The target is a gliding motility-associated C-terminal domain-containing protein from Bacteroidota.

Target sequence: MVPNTFTPNGDGYNDRWEIELLDIFTEAVIEVYNTSGQRVYRSIGYNKAWDGTQNGKPLPTGTYYYVINLKVNADPLTGYVTIWR

Starting nanobody, numbered sequentially along the chain: QVQLVESGGGSVQAGGSLRLSCAASGSDFIVKIMGWYRQAPGKQRELVAAIPIGGKAQYADFVKGRFTISRDNAKNTVYLQMNSLKPEDTAVYYCKALIVYRSDPPQLYDYWGQGTQVTVSS

In silico complex, binder last:
């Protein structure tokens, strides 16, 4: 099961949003949005998994939306991810 | 629930070829990405190749054109054609799939195969 919840509390467990298969897509664009539609995360590639921060600040507990554009002529992946603090 | 069934592993001499297959079975799902990992004894599991539905295959650098990943969407099956095999390709190869159930979009689910042994003798 793809993890749709992670606990970025610094204890070394589930601190990052890990997604299998994704790191081979080096041109992929990963974006995460809050419930107001504001983007809170963006990367190109995913060789270091997101720690649930924006500009060094921890994001609050809640459910966020993601869009992953693989950039290899495939439909984007979409879904929800929950930060639990 | 989705199950992944792998086949095609075995032993070959260096320079030989093997073709791995992995079929996804279940009801009411769409495969978004299929791929292969491998794990040699004492080493971390590493991604070999992946192919998204309708998109271009991607390969790890060590493949160097020796392996080809392909898929048959009608059968929800992925293949890994492995040519010019070297002893360092000896590993357990695991199929991996990311899927969406039509009853629960857009939530992604991932599944592993049980692994199939590939052994390349010098």
């Amino acid at each position: 099961m793809v993890p749709n919840t992670f606990t970025p509390n610094g204890d070394g467990y589930n601190d990052r949003w890990e997604i299998e298969l994704l790191d081979i897509f080096t041109e992929a664009v990963i974006e995460v949005y809050n419930t107001s539609g504001q983007r809170v995360y963006r990367s190109i590639g995913y060789n270091k998994a997101w720690d649930g921060t924006q500009n060094g600040k921890p994001l609050p507990t809640g459910t966020y939306y993601y869009v992953i554009n693989l950039k290899v002529n495939a439909d984007p992946l979409t879904g929800y991810v929950t930060i639990w603090r | 629930q989705v199950q992944l069934v792998e086949s095609g592993g075995g032993s070959v001499q260096a320079g030989g070829s093997l073709r791995l297959s992995c079929a996804a079975s279940g009801s009411d799902f769409i495969v978004k990405i299929m791929g292969w990992y491998r794990q040699a004894p004492g080493k971390q599991r590493e991604l070999v190749a992946a192919i998204p539905i309708g998109g271009k295959a991607q390969y790890a650098d060590f493949v160097k054109g020796r392996f080809t990943i392909s898929r048959d969407n009608a059968k929800n099956t992925v293949y890994l054609q492995m040519n010019s095999l070297k002893p360092e390709d000896t590993a357990v190869y695991y199929c991996k799939a990311l899927i969406v159930y039509r009853s629960d979009p857009p939530q992604l689910y991932d599944y592993w195969g049980q692994g199939t042994q590939v052994t390349v003798s010098s």

All structures and effects here are computed predictions, and none has been confirmed by experiment.

## Step 1: Positions 54, 55 and 108

Engineered into the starting nanobody, our first reference, G to L at position 54, G to Q at 55 and L to I at 108 are predicted to loosen binding greatly. The CDR2 glycines only graze the target, while L108 in CDR3 rests against target V2, Y66 and L77. Isoleucine branches closer to the backbone and may fit less well, but the variant has no reliable pose in which to check.

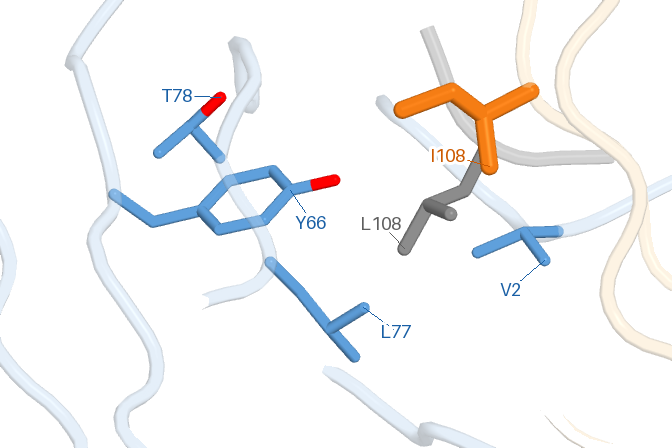
L to I at position 108, overlaid on the reference pose near V2, Y66 and L77, with the old side chain gray, the new one orange and target residues blue. The close-ups each come from a single predicted structure, whose polar contacts are dashed; a bond that most other predictions lack is treated as absent in the text.

## Step 2: Positions 55, 56 and 107

With G to M at position 55, K to I at 56 and Q to L at 107, predicted binding comes out far weaker than for the reference. The binder's K56 makes a backbone hydrogen bond with target V72, and its Q107 hydrogen-bonds to target N4. Leucine's side chain cannot form such a bond, though with no dependable pose, any of the three could be responsible.

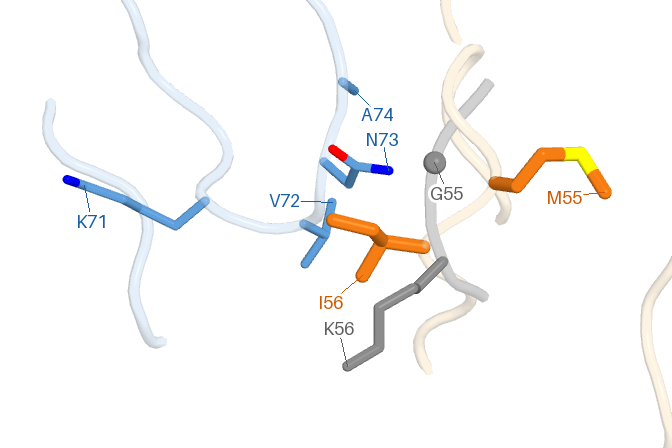
G to M at position 55 and K to I at 56, overlaid on the reference pose near target V72, N73 and A74.

## Step 3: Positions 52, 107 and 110

With P to L at position 52, Q to R at 107 and D to V at 110 in place, the modelled binder appears to fall far short of the reference. Its P52 normally sits against target F25, L70, V72 and A74, and D110 hydrogen-bonds to the backbone of target M1 and V2. A hydrophobic contact and two polar ones change together, and no convincing complex emerges.

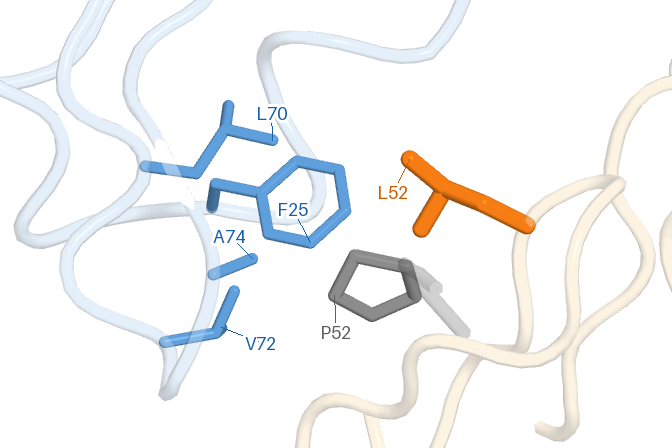
P to L at position 52, with target F25, L70, V72 and A74.

## Step 4: Positions 55, 96 and 106

Should G to T at position 55, K to E at 96 and P to L at 106 be adopted, the target is expected to be held more weakly. The binder's K96 lies against target E20 and L21, and P106 against target T78, G79 and Y80. Glutamate beside E20 could cause repulsion, but the replacement is not isolated and the pose is uncertain.

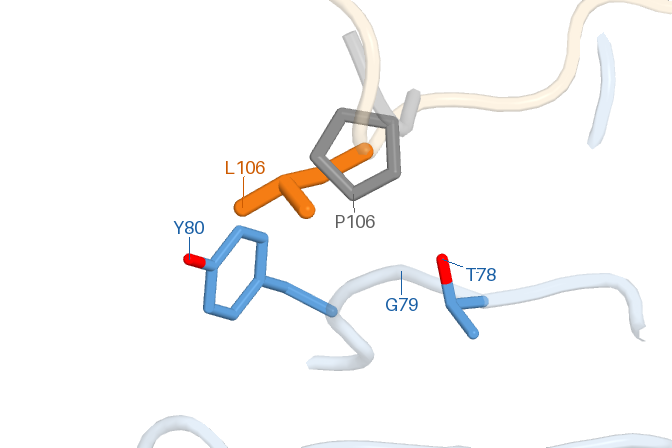
P to L at position 106, overlaid on the reference pose beside target T78, G79 and Y80.

## Step 5: Position 106

Engineered into the reference, P to H at position 106 is predicted to loosen binding sharply. Proline restricts the CDR3 backbone where it meets the target strand from T78 to Y80, and histidine lifts that restriction. This version of the loop may depend on it, although the model offers no firm pose to show why.

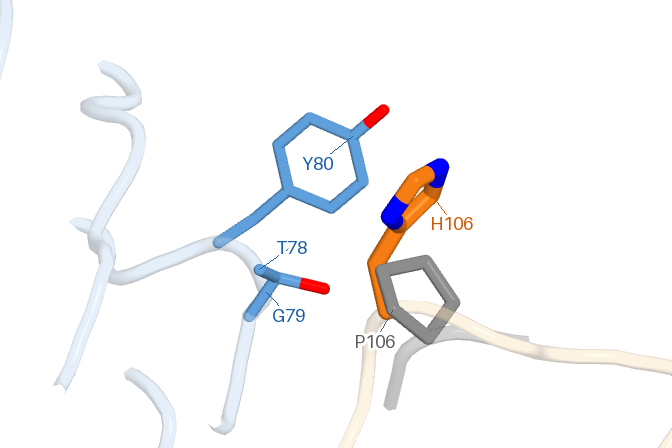
P to H at position 106, overlaid on the reference pose beside target T78, G79 and Y80.

## Step 6: Positions 33, 56 and 98

With I to F at position 33, K to M at 56 and L to H at 98, computed binding comes out much weaker than for the reference. The binder's I33, in CDR1, touches target L21, F25 and L70, and its L98 also meets L21. A larger ring and a more polar side chain may both disturb this hydrophobic cluster, but the variant cannot be placed with confidence.

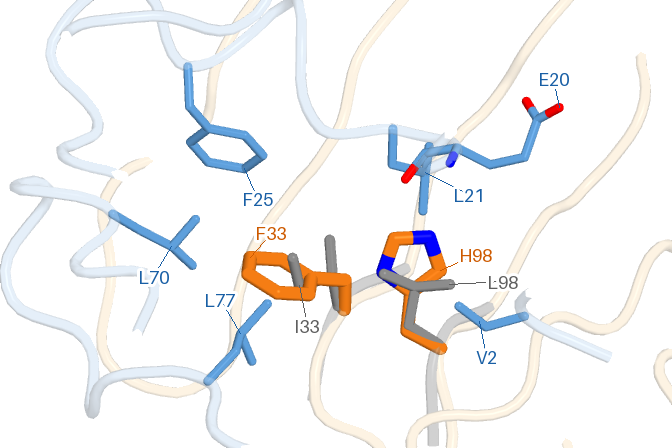
I to F at position 33 and L to H at 98, overlaid on the reference pose near target L21, F25 and L70.

## Step 7: Positions 32, 33 and 52

With K to R at position 32, I to A at 33 and P to K at 52 in place, the binder is predicted to underperform the reference badly, with no settled pose. Its K32 leans on target L77, while I33 and P52 share target F25 and L70. Alanine would give up much of that packing, and lysine would bring a charge to a greasy surface.

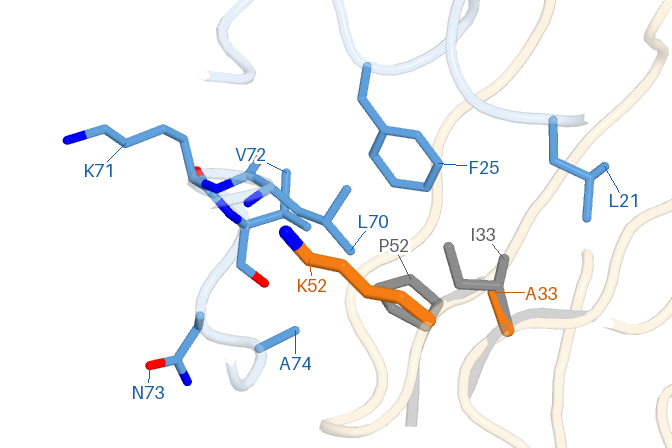
P to K at position 52 and I to A at 33, overlaid on the reference pose near target L21, F25, L70 and V72.

## Step 8: Position 53

Should I to L at position 53 be adopted, the target is expected to be held about equally tightly. Either side chain only brushes target A74, so its shape probably matters little. Elsewhere, binder P52 and Q107 stop packing against target V72 and N4, respectively, at no clear cost. The starting design remains the reference.

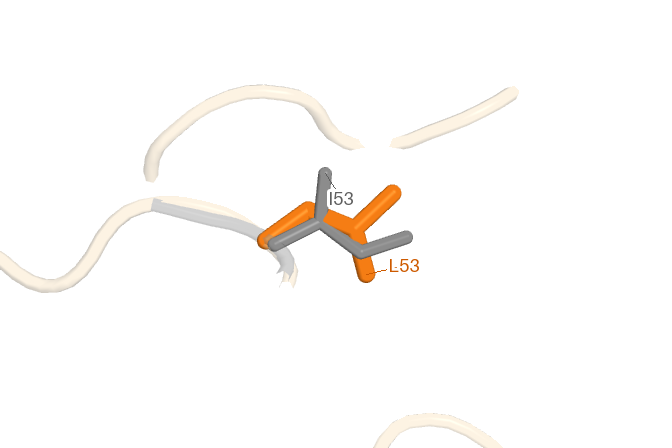
I to L at position 53, with no target residue close enough to be drawn.

## Step 9: Positions 53, 107 and 110

Engineered into the reference, I to E at position 53, Q to N at 107 and D to Q at 110 are predicted to tighten binding greatly. The binder's E53 still only skims target A74, but CDR3 changes partners. Residue 107 gives up its hydrogen bond to target N4 and rests on P3. Residue 110 leaves target M1 and V2 to hydrogen-bond with the backbone of E18 and E20.

Glutamine is longer than aspartate, neutral and able to donate hydrogen bonds, which may suit this acidic stretch. Binder Y37 also gains packing on target E20 and Y109 on target P3, while P52 loses target V72. The credit belongs to the set, and all three carry forward into the new reference.

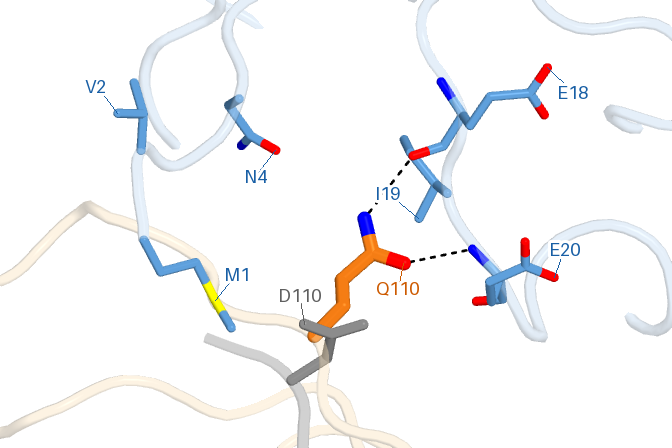
D to Q at position 110, with target M1, V2, E18 and E20.

## Step 10: Positions 53, 55 and 59

With E to N at position 53, G to F at 55 and Y to D at 59, predicted binding comes out weaker than for the reference. Binder residues 53 and 55 lose their light touch on the target loop from V72 to A74, while 59 still grazes target I24. The backbone bond between binder K56 and target V72 disappears, perhaps because losing the flexible glycine reshapes the CDR2 turn.

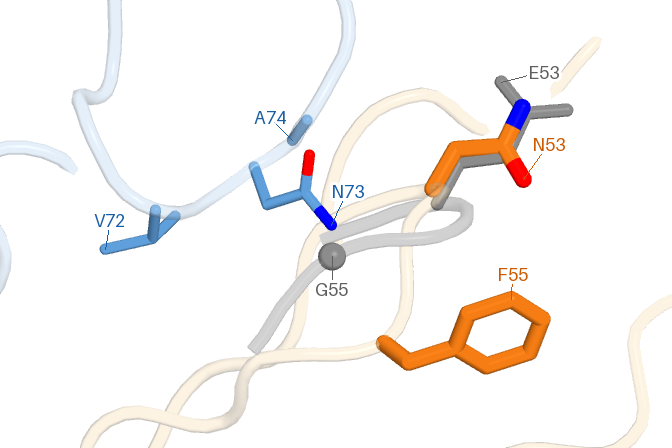
G to F at position 55 and E to N at 53, with target V72, N73 and A74.

## Step 11: Position 54

With G to F at position 54 in place, the modelled binder appears to match the reference. Glycine skims target N73, and the ring only adds a glancing contact with A74, suggesting room to spare but little to grip. Binder Q110 picks up packing on target I19 without clear benefit, and the replacement is not kept.

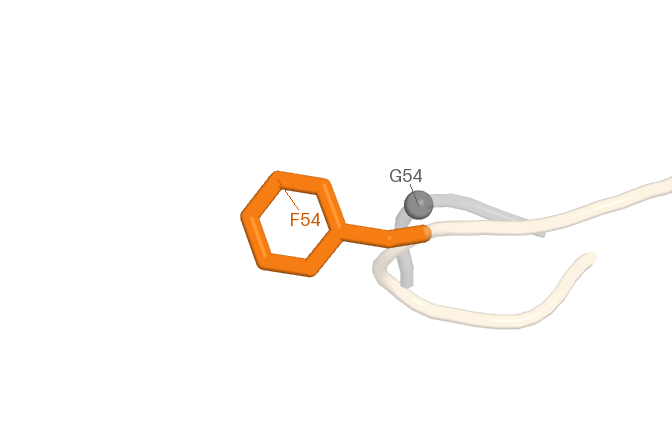
G to F at position 54, with no target residue near enough to be drawn.

## Step 12: Positions 55, 96 and 98

Should G to Y at position 55, K to F at 96 and L to N at 98 be adopted, the target is expected to be held far more weakly. The binder loses the CDR2 glycine, the positive charge beside target E20 and a hydrophobic partner for target L21. Each loss could matter, and no trustworthy pose separates them.

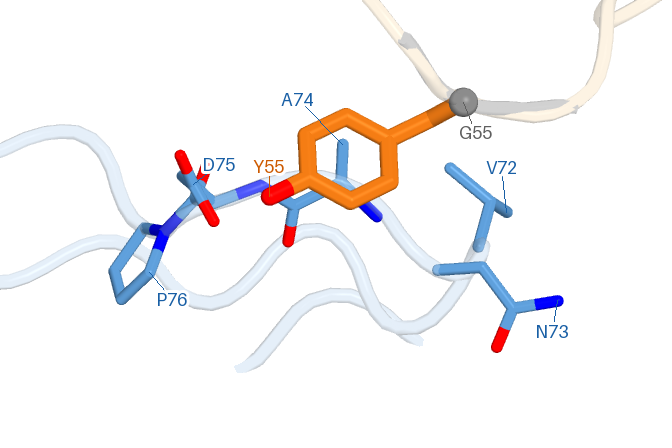
G to Y at position 55, overlaid on the reference pose near target V72 through P76.

## Step 13: Position 35

Engineered into the reference, G to Y at position 35 is predicted to loosen binding severely. The binder's G35 barely meets target L21, but its neighbors I33 and Y37 both press on that leucine. The variant has no reliable pose, and a likely reason is that glycine leaves space that L21 needs.

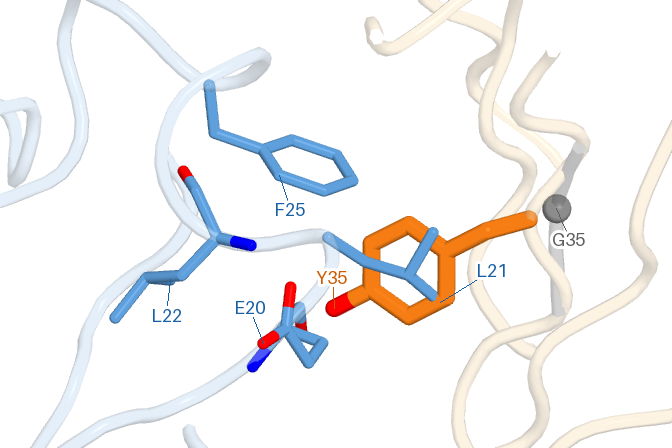
G to Y at position 35, overlaid on the reference pose near target E20, L21, L22 and F25.

## Step 14: Position 52

With P to R at position 52, computed binding comes out far weaker than for the reference, and the pose becomes uncertain. Proline fits against target F25 and A74, a poor setting for a long, charged side chain. Since the earlier leucine variant also fared badly, proline's compact, rigid shape may matter as well as its hydrophobicity.

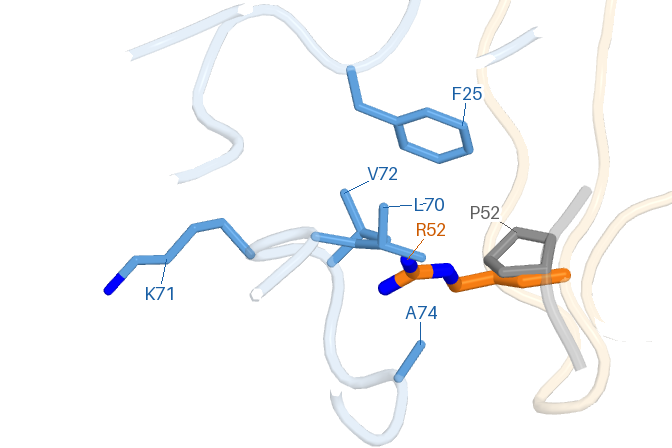
P to R at position 52, overlaid on the reference pose near target F25, L70 and A74.

## Step 15: Position 106

With P to H at position 106 in place, the modelled binder appears to outbind the reference. Proline packs against target G79 and Y80, whereas histidine keeps the Y80 contact and adds a backbone hydrogen bond to it. Unlike proline, histidine has a backbone NH to offer the target strand.

The same replacement was strongly unfavorable in step 5. The replacements from step 9 have since changed the CDR3 contacts, plausibly positioning the loop to make this bond. H106 joins the reference.

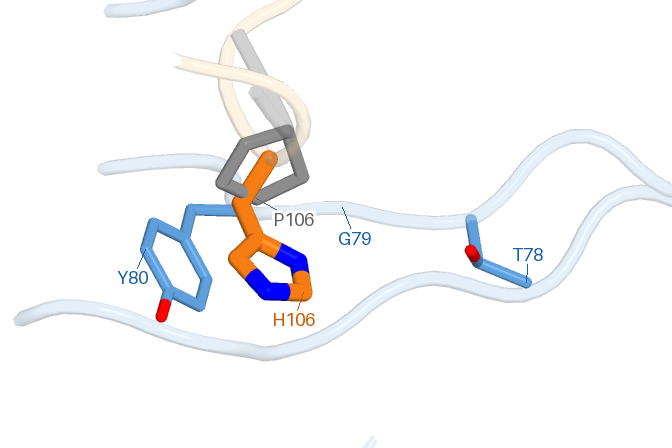
P to H at position 106, with target T78, G79 and Y80.

## Step 16: Positions 54, 106 and 109

Should G to H at position 54, H to G at 106 and Y to H at 109 be adopted, the target is expected to be held more tightly. The binder's H54 brushes target N73, A74 and D75, and H109 takes over tyrosine's contact with target P3.

Binder G106 loses the packing on target Y80 but keeps the backbone bond, suggesting that the histidine ring is dispensable. Meanwhile, binder D104 gains a hydrogen bond to Y80 and N107 packs against it, perhaps because glycine makes room. No single replacement can claim the gain, and all three enter the reference.

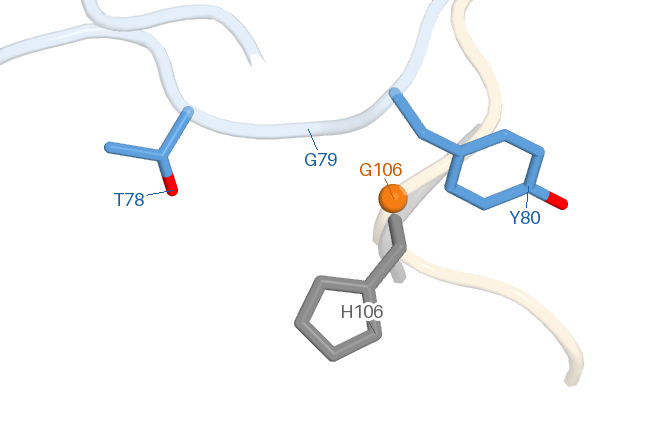
H to G at position 106, with target T78, G79 and Y80.

## Step 17: Positions 35, 52 and 106

Engineered into the reference, G to F at position 35, P to S at 52 and G to N at 106 are predicted to loosen binding drastically, leaving no credible pose. Phenylalanine may crowd target L21, and serine offers target F25 less hydrophobic surface than proline. Asparagine could in principle keep the backbone bond to target Y80, but its own effect is unknown.

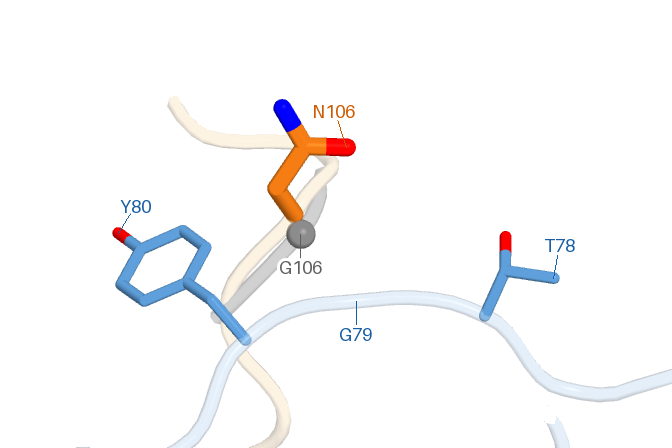
G to N at position 106, overlaid on the reference pose beside target T78, G79 and Y80.

## Step 18: Position 33

With I to Y at position 33, predicted binding comes out much weaker than for the reference. Isoleucine nestles among target L21, F25 and L70, while tyrosine has no dependable pose. Variants carrying phenylalanine or alanine here also did poorly, consistent with a site that needs a medium-sized aliphatic side chain.

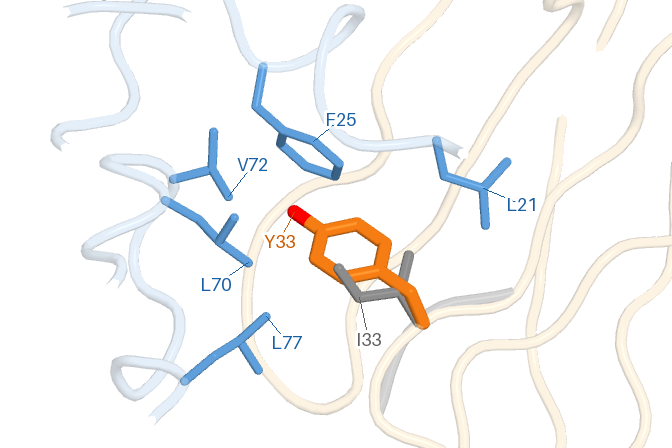
I to Y at position 33, overlaid on the reference pose near target L21, F25 and L70.

## Step 19: Positions 35, 96 and 98

With G to K at position 35, K to I at 96 and L to Y at 98 in place, the modelled binder appears to trail the reference by a wide margin. All three original residues border target L21. Added bulk at 35 and 98 may shut it out, and isoleucine removes the charge near target E20, though no firm pose supports either explanation.

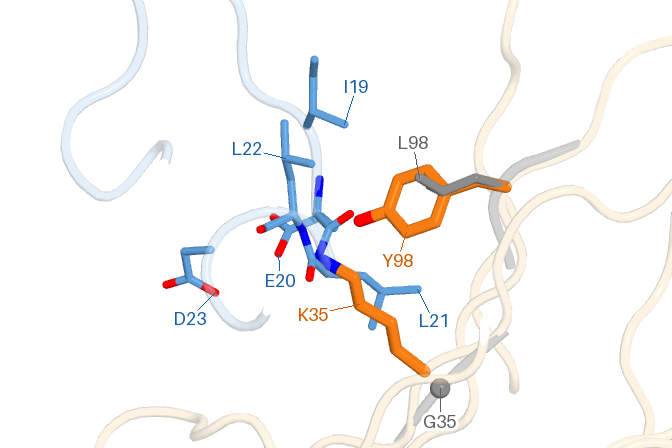
L to Y at position 98 and G to K at 35, overlaid on the reference pose near target E20, L21 and L22.

## What this target wants

The best design is the reference from step 16, which carries E53, H54, G106, N107, H109 and Q110. It has a confidently modelled interface and is predicted to bind far better than the start.

Final sequence: QVQLVESGGGSVQAGGSLRLSCAASGSDFIVKIMGWYRQAPGKQRELVAAIPEHGKAQYADFVKGRFTISRDNAKNTVYLQMNSLKPEDTAVYYCKALIVYRSDPGNLHQYWGQGTQVTVSS

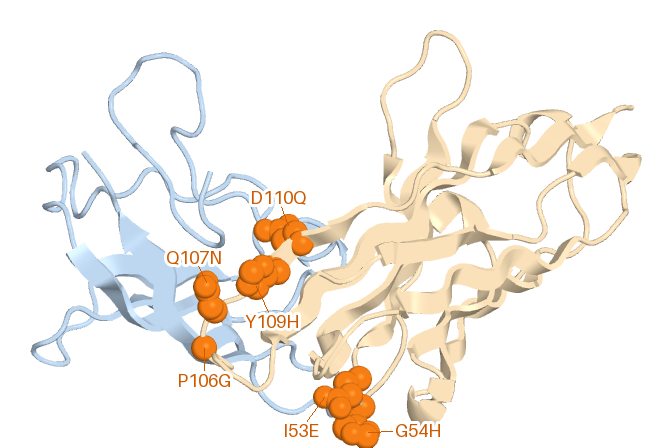
The whole final complex, with the target pale blue, the binder pale orange and side chains that differ from the start as orange spheres.

The predictions favor preserving the binder's fit around target L21, I24, F25 and L70. That means aliphatic I33, L47 and L98, small A50, compact P52 and no side chain at 35, with Q58 lying against target I24, F25 and V72. Target E20 is met by the binder's hydrogen-bonding Y37, positive K96 and aromatic W112. In CDR2, they favor keeping the backbone bond from K56 to target V72, and probably G55 beside it.

The predicted gains coincide with new CDR3 contacts: neutral, polar Q110 reaching the backbone of target E18 and E20, N107 and H109 resting on target P3, and D104 and G106 bonding to target Y80. Histidine or glycine suits position 106 once the loop carries N107 and Q110, although those two were only tested together and alongside E53.

Positions 53 and 54 look tolerant. The clearest things to avoid are tyrosine at 33 or 35 and arginine at 52, each strongly disfavored on its own. Replacing G55, K96 or L98 also looks risky, but that evidence comes only from combinations.